User: What chemical problem does this site on small ribosomal subunit protein uS8, from Caldicellulosiruptor bescii, pose for a 92-residue minibinder?

The target sequence is: MYVIDPIADMLTRIRNANNARHEIVDIPASKMKKAIAQILLEEGFIKDYEIIDDGKNGIIRIRLKYGPNKERAITGLKRISKPGRRVYAGKDELPRVLGGLGIAIISTSKGIMTDKKARKEGVGGEVLCYVW

The starting binder is: GLEEVLEELKREYERVMKRMRKEFKKFKKSVIRSVKREGRRKGGISEEELEEFVEYLRAKLDIAASDMEGDINFGYMLLKYLIIKAYEKANQ

This is the structural model for those sequences.
Amino acid sequence: MYVIDPIADMLTRIRNANNARHEIVDIPASKMKKAIAQILLEEGFIKDYEIIDDGKNGIIRIRLKYGPNKERAITGLKRISKPGRRVYAGKDELPRVLGGLGIAIISTSKGIMTDKKARKEGVGGEVLCYVW
Amino acid sequence: GLEEVLEELKREYERVMKRMRKEFKKFKKSVIRSVKREGRRKGGISEEELEEFVEYLRAKLDIAASDMEGDINFGYMLLKYLIIKAYEKANQ
Repeated sequence: MYVIDPIADMLTRIRNANNARHEIVDIPASKMKKAIAQILLEEGFIKDYEIIDDGKNGIIRIRLKYGPNKERAITGLKRISKPGRRVYAGKDELPRVLGGLGIAIISTSKGIMTDKKARKEGVGGEVLCYVW
Repeated sequence: GLEEVLEELKREYERVMKRMRKEFKKFKKSVIRSVKREGRRKGGISEEELEEFVEYLRAKLDIAASDMEGDINFGYMLLKYLIIKAYEKANQ
């Protein structure tokens, strides 16, 4: 009945688990959330993720990444485009997060990708979130 | 020097963030309690329906808190970056 922004929910769960220094965080699965998790893995923000069959839509189990002194690999996350207030960027206006130290995750006609890849592919799209 | 400035900034950021989390936790608890009390007093809604709304409200409040944390954290990281760049420029 009640609807929640699924991406904001995912980012919130990751932030809370990351702040608490938990080893894993479980997130209700969806195609878009799986794509985001894959980017987080490829960009080195998480150790791994797996899909758990719960008899429904599945669960994304993310293994969070910490450095030698329990330094968080993910320093922060921010939801950018939201239901009711979408944010788009053209190929020449793609954001740079903290001078390139972070990433922006962009939903484009060619799929969900980082700002760097979107710039290389020459496409813009909806700016879903920042991660740094 | 630069190290002392950055450490002071980090200390203040952590203090602000800790206080914000504490105050929002109290706010969330108070709001949830009030909603439950009013829902049970009013009637016409089952306990199951009330709990569904409370879980929805809890999730919305958690997202709101997460948004605030993200904004404050991003501002801190940007300020830290700018201070470092200014120091590097001054020492050229």

Advisor: The site mixes greasy and charged surfaces. The binder's second helix runs from the target's Tyr2 and Ile4, past polar Thr12, Arg15 and Asn19, to Leu98 and Trp132, with target lysines alongside. It must cover nonpolar groups without stranding polar ones. Every structure and outcome here is computed, and none is measured.

User: The binder's Gly70 only grazes target Arg15, Leu77 and Trp132. Would serine in place of Gly70 make a stronger or weaker candidate?

Advisor: Weaker, by prediction, so the starting design remains the reference, the best so far. Serine hydrogen-bonds to target Arg15 and the Leu77 backbone and rests against Lys78. These gains don't explain the loss, though space may be tight.

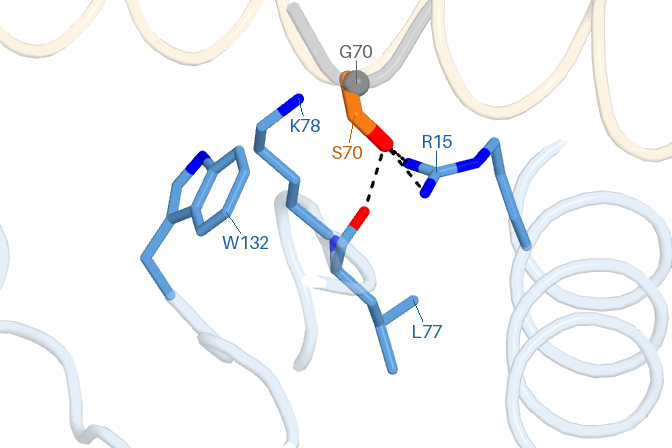
Serine (orange) in place of Gly70 (gray), with target Arg15, Leu77, Lys78 and Trp132 (blue). Here and below, any dashes link polar atoms that lie close in one sampled model; the text goes by what most predictions agree on, which may be fewer bonds.

User: Binder Asn73 lies against target Trp132 and hydrogen-bonds to it. Is methionine in place of Asn73 predicted to strengthen or weaken binding?

Advisor: To weaken it greatly, leaving no reliable placement on the target. Methionine probably cannot replace the amide's hydrogen bonding.

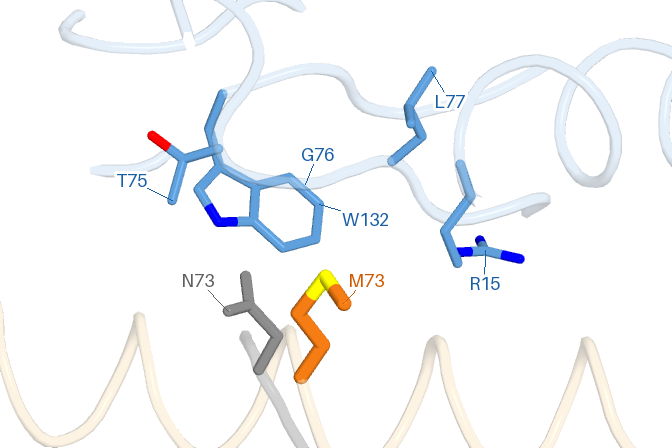
Methionine in place of Asn73, with target Arg15, Thr75, Leu77 and Trp132.

User: Binder Met77 contacts target Thr75, Leu98 and Trp132. Does phenylalanine in place of Met77 damage the interface?

Advisor: No, predicted binding benefits, and this mutant becomes the reference. Phenylalanine keeps the same partners, and its broad, rigid ring may cover this largely nonpolar patch better than a flexible chain.

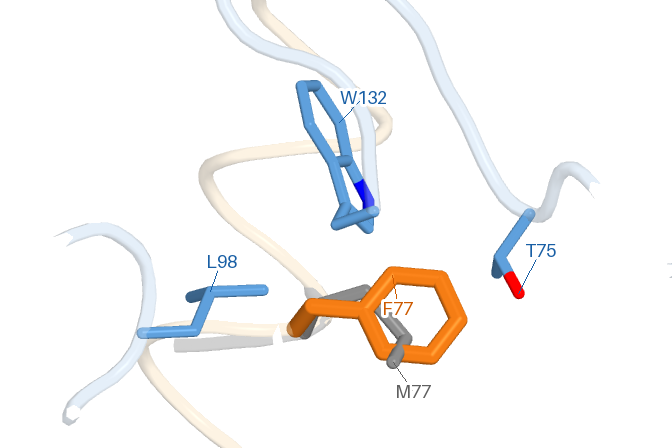
Phenylalanine in place of Met77, with target Thr75, Leu98 and Trp132.

User: Binder Glu69 leans on target Arg15 and hydrogen-bonds to Asn19. What does tryptophan in place of Glu69 do to predicted affinity?

Advisor: It falls sharply, and the complex becomes uncertain. A bulky ring probably serves these polar neighbors less well than a carboxylate.

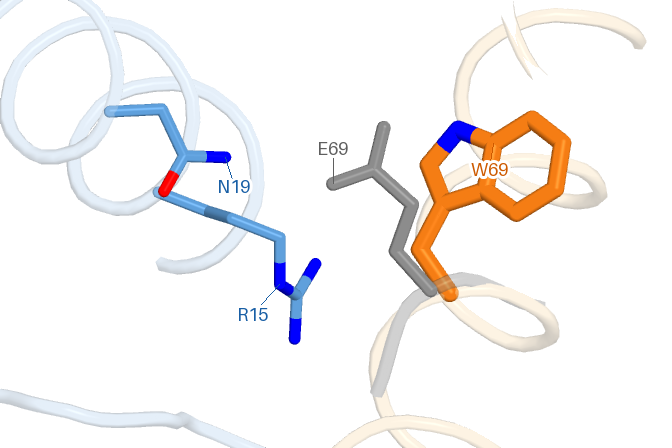
Tryptophan in place of Glu69, with target Arg15 and Asn19.

User: Would alanine in place of Glu69, at the same contact with target Arg15 and Asn19, make a stronger or weaker candidate?

Advisor: Far weaker, it seems, with no dependable model of the complex. A small side chain fails too, suggesting that glutamate's own interactions matter.

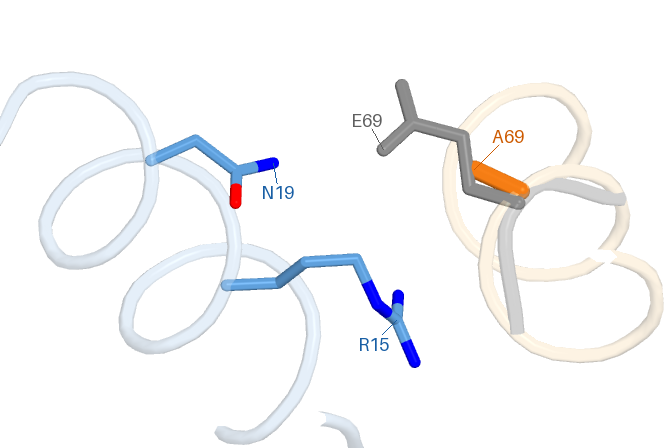
Alanine in place of Glu69, with target Arg15 and Asn19.

User: Binder Asp62 just brushes target Thr12. Is asparagine in place of Asp62 expected to strengthen or weaken binding?

Advisor: The prediction is much weaker binding, with no settled position. So faint a contact doesn't explain this, although the lost negative charge might contribute.

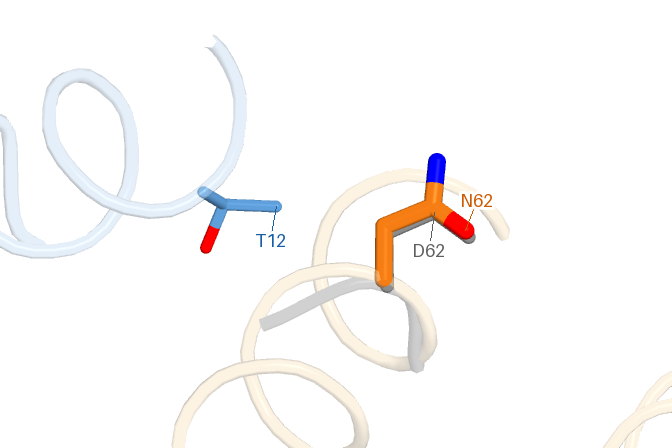
Asparagine in place of Asp62, overlaid on the reference pose, with target Thr12.

User: Binder Phe74 nestles against target Lys78, Leu98, Tyr130 and Trp132. Does leucine in place of Phe74 harm the interface?

Advisor: Yes, predicted binding suffers badly, and no convincing pose emerges. Leucine is hydrophobic too, so the ring's size and flat shape probably matter.

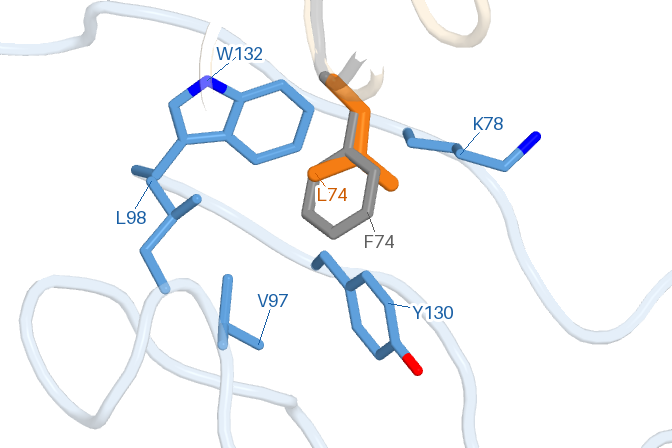
Leucine in place of Phe74, with target Lys78, Leu98, Tyr130 and Trp132.

User: Binder Phe53 rests on target Tyr2. How does tyrosine in place of Phe53 affect computed affinity?

Advisor: It drops steeply, and the binder's placement becomes unreliable. The added hydroxyl may be hard to accommodate, but the contacts offer no clear explanation.

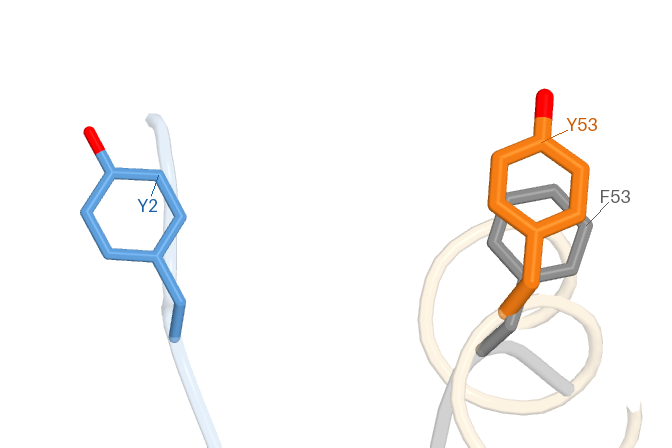
Tyrosine in place of Phe53, with target Tyr2.

User: Returning to the binder residue that meets target Arg15 and Asn19, would asparagine in place of Glu69 make a stronger or weaker candidate?

Advisor: Much weaker in the prediction, without a trustworthy complex. Asparagine can hydrogen-bond but is shorter and neutral, so glutamate's reach, charge or both seem important.

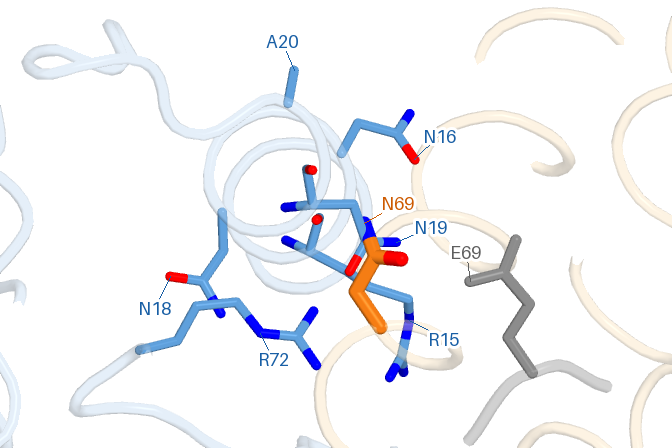
Asparagine in place of Glu69, overlaid on the reference pose, with target Arg15, Asn19 and nearby residues.

User: The reference's Phe77 covers target Thr75, Leu98 and Trp132. Is threonine in place of Phe77 predicted to strengthen or weaken binding?

Advisor: To weaken it markedly. Threonine still touches target Leu98 and Trp132, even hydrogen-bonding to the latter, but loses Thr75. With phenylalanine ahead of both methionine and threonine, nonpolar coverage seems worth more here than a hydrogen bond.

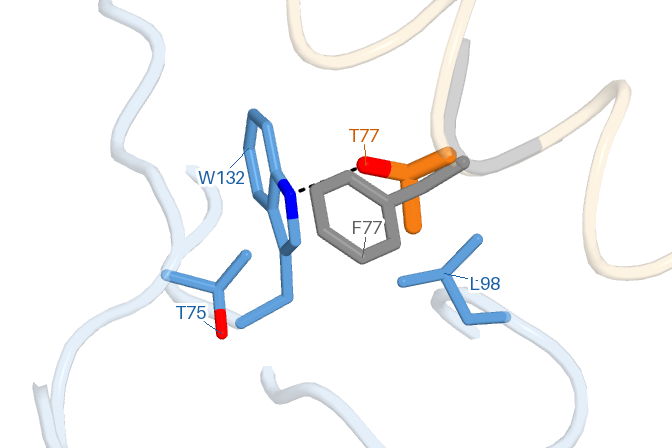
Threonine in place of Phe77, with target Thr75, Leu98 and Trp132.

User: Binder Ser66 sits against target Thr12 and hydrogen-bonds to it and Arg15, with a backbone bond to Arg15 too. Does aspartate in place of Ser66 damage the interface?

Advisor: Yes, modelled binding suffers severely, and the pose is left in doubt. Despite the nearby arginine, a larger, charged group probably cannot reproduce the hydroxyl's close fit.

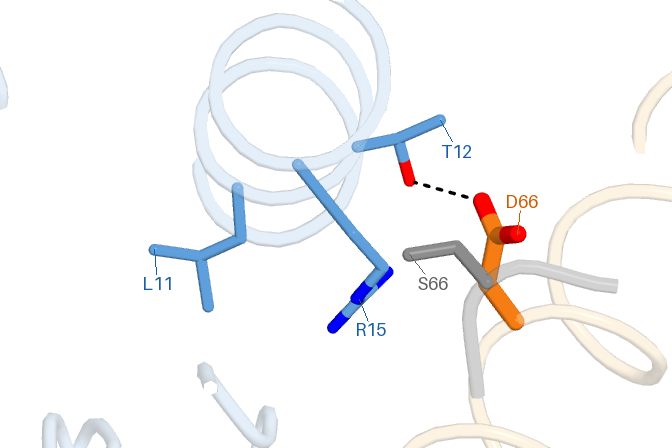
Aspartate in place of Ser66, with target Leu11, Thr12 and Arg15.

User: Binder Tyr56 lies across target Tyr2 and Ile4. What does isoleucine in place of Tyr56 do to predicted affinity?

Advisor: It lowers it greatly, and no credible arrangement is found. A shorter, branched side chain may lack the ring's reach and flat surface.

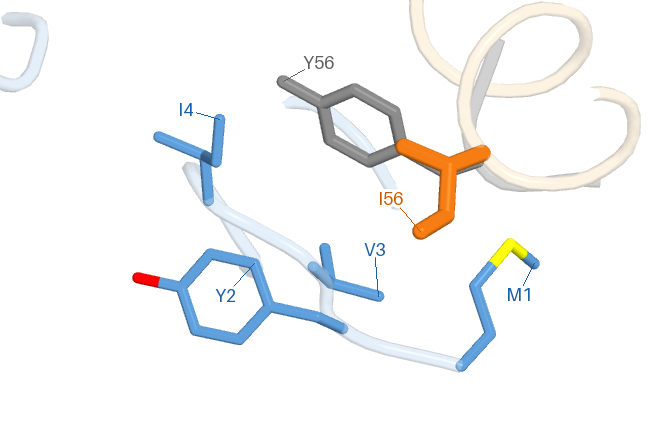
Isoleucine in place of Tyr56, with target Met1, Tyr2, Val3 and Ile4.

User: Binder Ala59 touches target Ile4. Would asparagine in place of Ala59 make a stronger or weaker candidate?

Advisor: Far weaker, the predictions suggest, with no secure placement. A larger, polar amide plausibly fits poorly against this hydrocarbon neighbor.

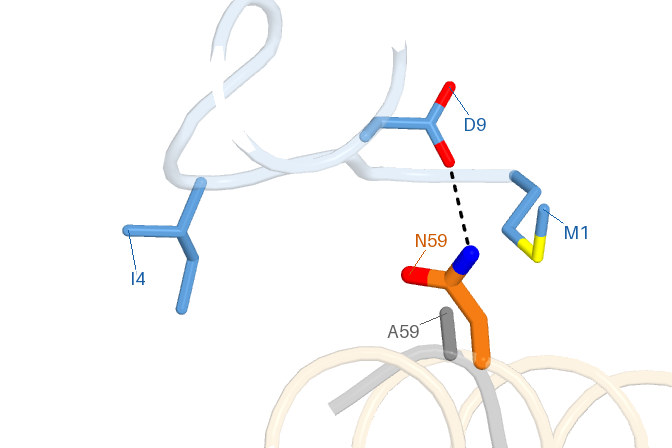
Asparagine in place of Ala59, with target Met1, Ile4 and Asp9.

User: Binder Ile63 presses against target Ala8 and Asp9. Is glutamate in place of Ile63 expected to strengthen or weaken binding?

Advisor: It is expected to weaken it substantially, and the complex cannot be modelled reliably. The substitution probably sacrifices nonpolar packing while bringing a like charge near target Asp9.

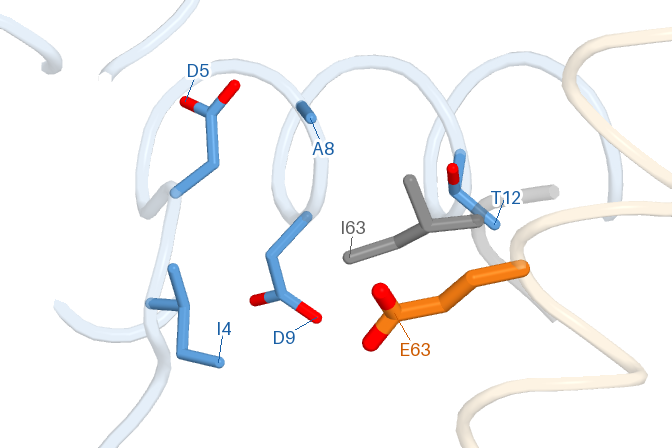
Glutamate in place of Ile63, with target Ile4, Ala8, Asp9 and Thr12.

User: Does proline in place of Glu69, the binder's partner for target Arg15 and Asn19, harm the interface?

Advisor: Yes, predicted binding suffers heavily, again without a dependable pose. Like tryptophan, alanine and asparagine, proline removes the carboxylate, the likely common cause. It may also distort the helix.

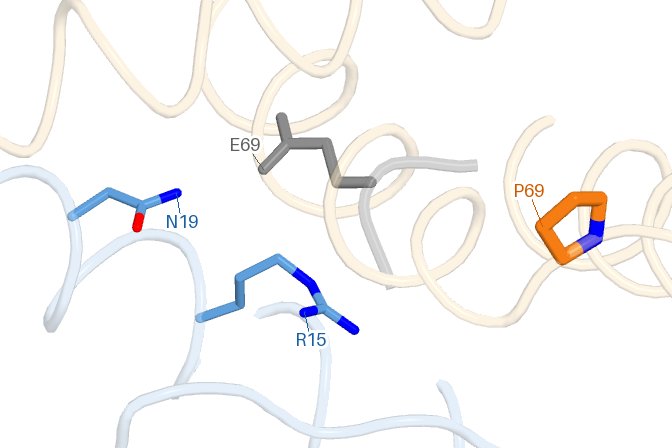
Proline in place of Glu69, overlaid on the reference pose, with target Arg15 and Asn19.

User: Binder Asp67 forms a salt bridge with target Lys82. What does asparagine in place of Asp67 do to computed affinity?

Advisor: It rises, and this mutant, which retains Phe77, becomes the reference. Asparagine only skims target Ala8, Arg79 and Lys82, so contacts don't explain the gain. Perhaps the salt bridge did not repay the cost of drawing a charge away from water.

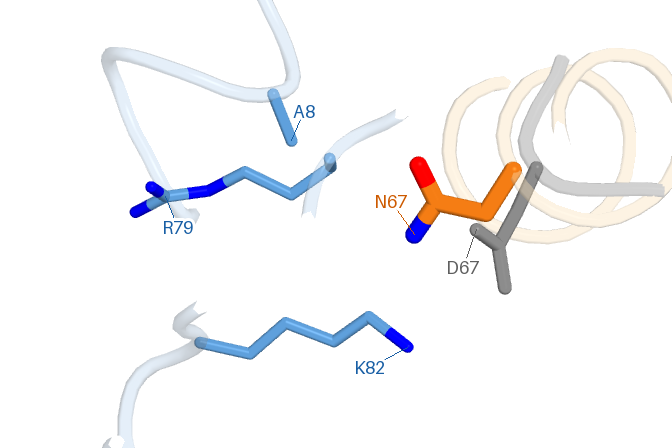
Asparagine in place of Asp67, with target Ala8, Arg79 and Lys82.

User: Binder Lys60 rests against target Ile4. Would glutamate in place of Lys60 make a stronger or weaker candidate?

Advisor: Stronger, by prediction, so it joins Phe77 and Asn67 in the reference. Glutamate keeps that contact and hydrogen-bonds to the target's Ile4 backbone, which may anchor this loop. Elsewhere, binder Ile63 gains target Val3, and binder Asn73 bonds to the target's Thr75 backbone. Binder Glu52 and Phe53 leave target Tyr2, and binder Tyr56 leaves target Ile4, so the benefit may reflect a wider adjustment.

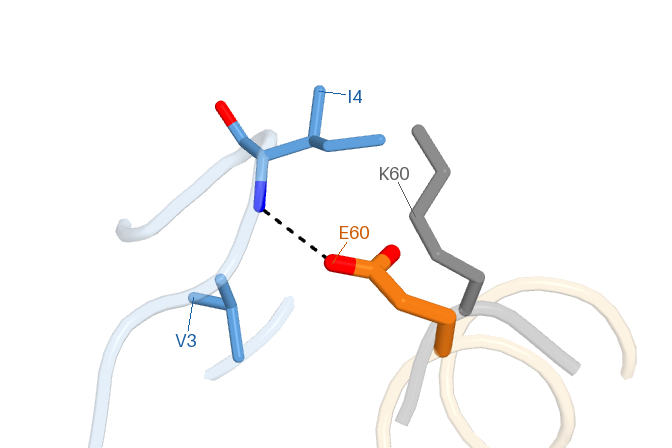
Glutamate in place of Lys60, with target Val3 and Ile4.

User: Binder Phe74 still meets target Lys78, Leu98, Tyr130 and Trp132. Is asparagine in place of Phe74 predicted to strengthen or weaken binding?

Advisor: To weaken it greatly, leaving the binder's position unresolved. As with leucine, losing the large aromatic surface is the likely reason.

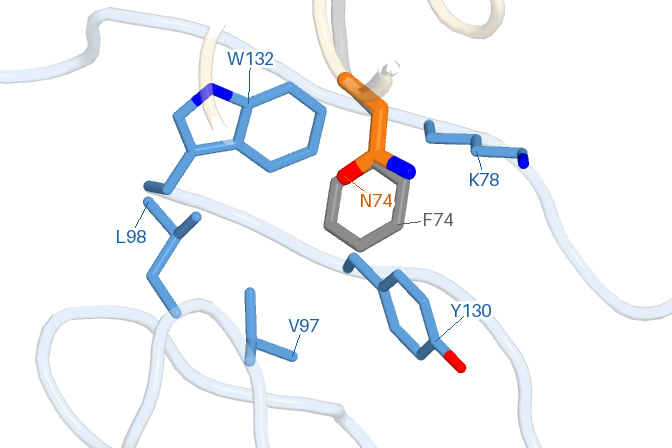
Asparagine in place of Phe74, with target Lys78, Leu98, Tyr130 and Trp132.

User: Which design is best overall?

Advisor: The one with phenylalanine in place of Met77, asparagine in place of Asp67 and glutamate in place of Lys60. It is predicted to bind far better than the start, with a confidently modelled interface.

Its sequence is: GLEEVLEELKREYERVMKRMRKEFKKFKKSVIRSVKREGRRKGGISEEELEEFVEYLRAELDIAASNMEGDINFGYFLLKYLIIKAYEKANQ

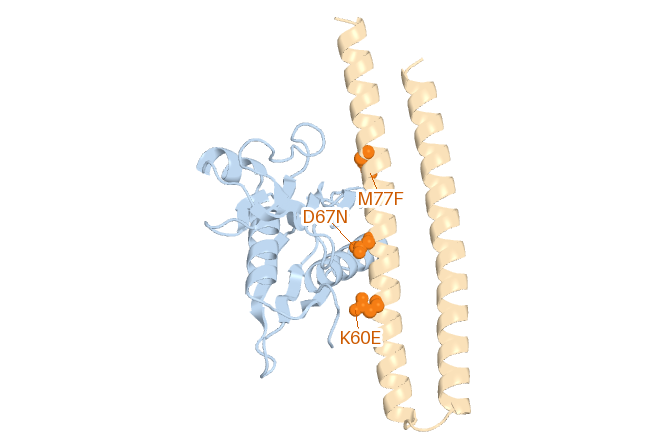
The final complex, with the target pale blue, the binder pale orange and the substituted side chains as orange spheres.

User: What does this target want from a binder?

Advisor: The predictions favor aromatic rings, Phe74 and Phe77, over the target's Leu98 and Trp132. Beside them, binder Asn73 supplies an amide for the target's Thr75 backbone. Binder Leu78 and Tyr81 also cover target Leu98, and binder Asp71 pairs with target Lys78, though these positions are untested.

In the polar middle, they favor the small hydroxyl of binder Ser66 against target Thr12 and Arg15, and the long, acidic Glu69 against target Arg15 and Asn19. The binder does better with glycine than serine at 70, and with a neutral amide than aspartate at 67.

Toward the target's N-terminus, they favor the binder's aromatic Tyr56, small Ala59 and hydrophobic Ile63, with Glu60 reaching the target backbone. Binder Phe53 and Asp62 are worth keeping, though neither is a main contact in the final model.

The predictions argue against shrinking the aromatic side chains, putting polar groups at 59 or 63, enlarging 66 or replacing Glu69. An extra hydrogen bond or salt bridge does not by itself make a better candidate.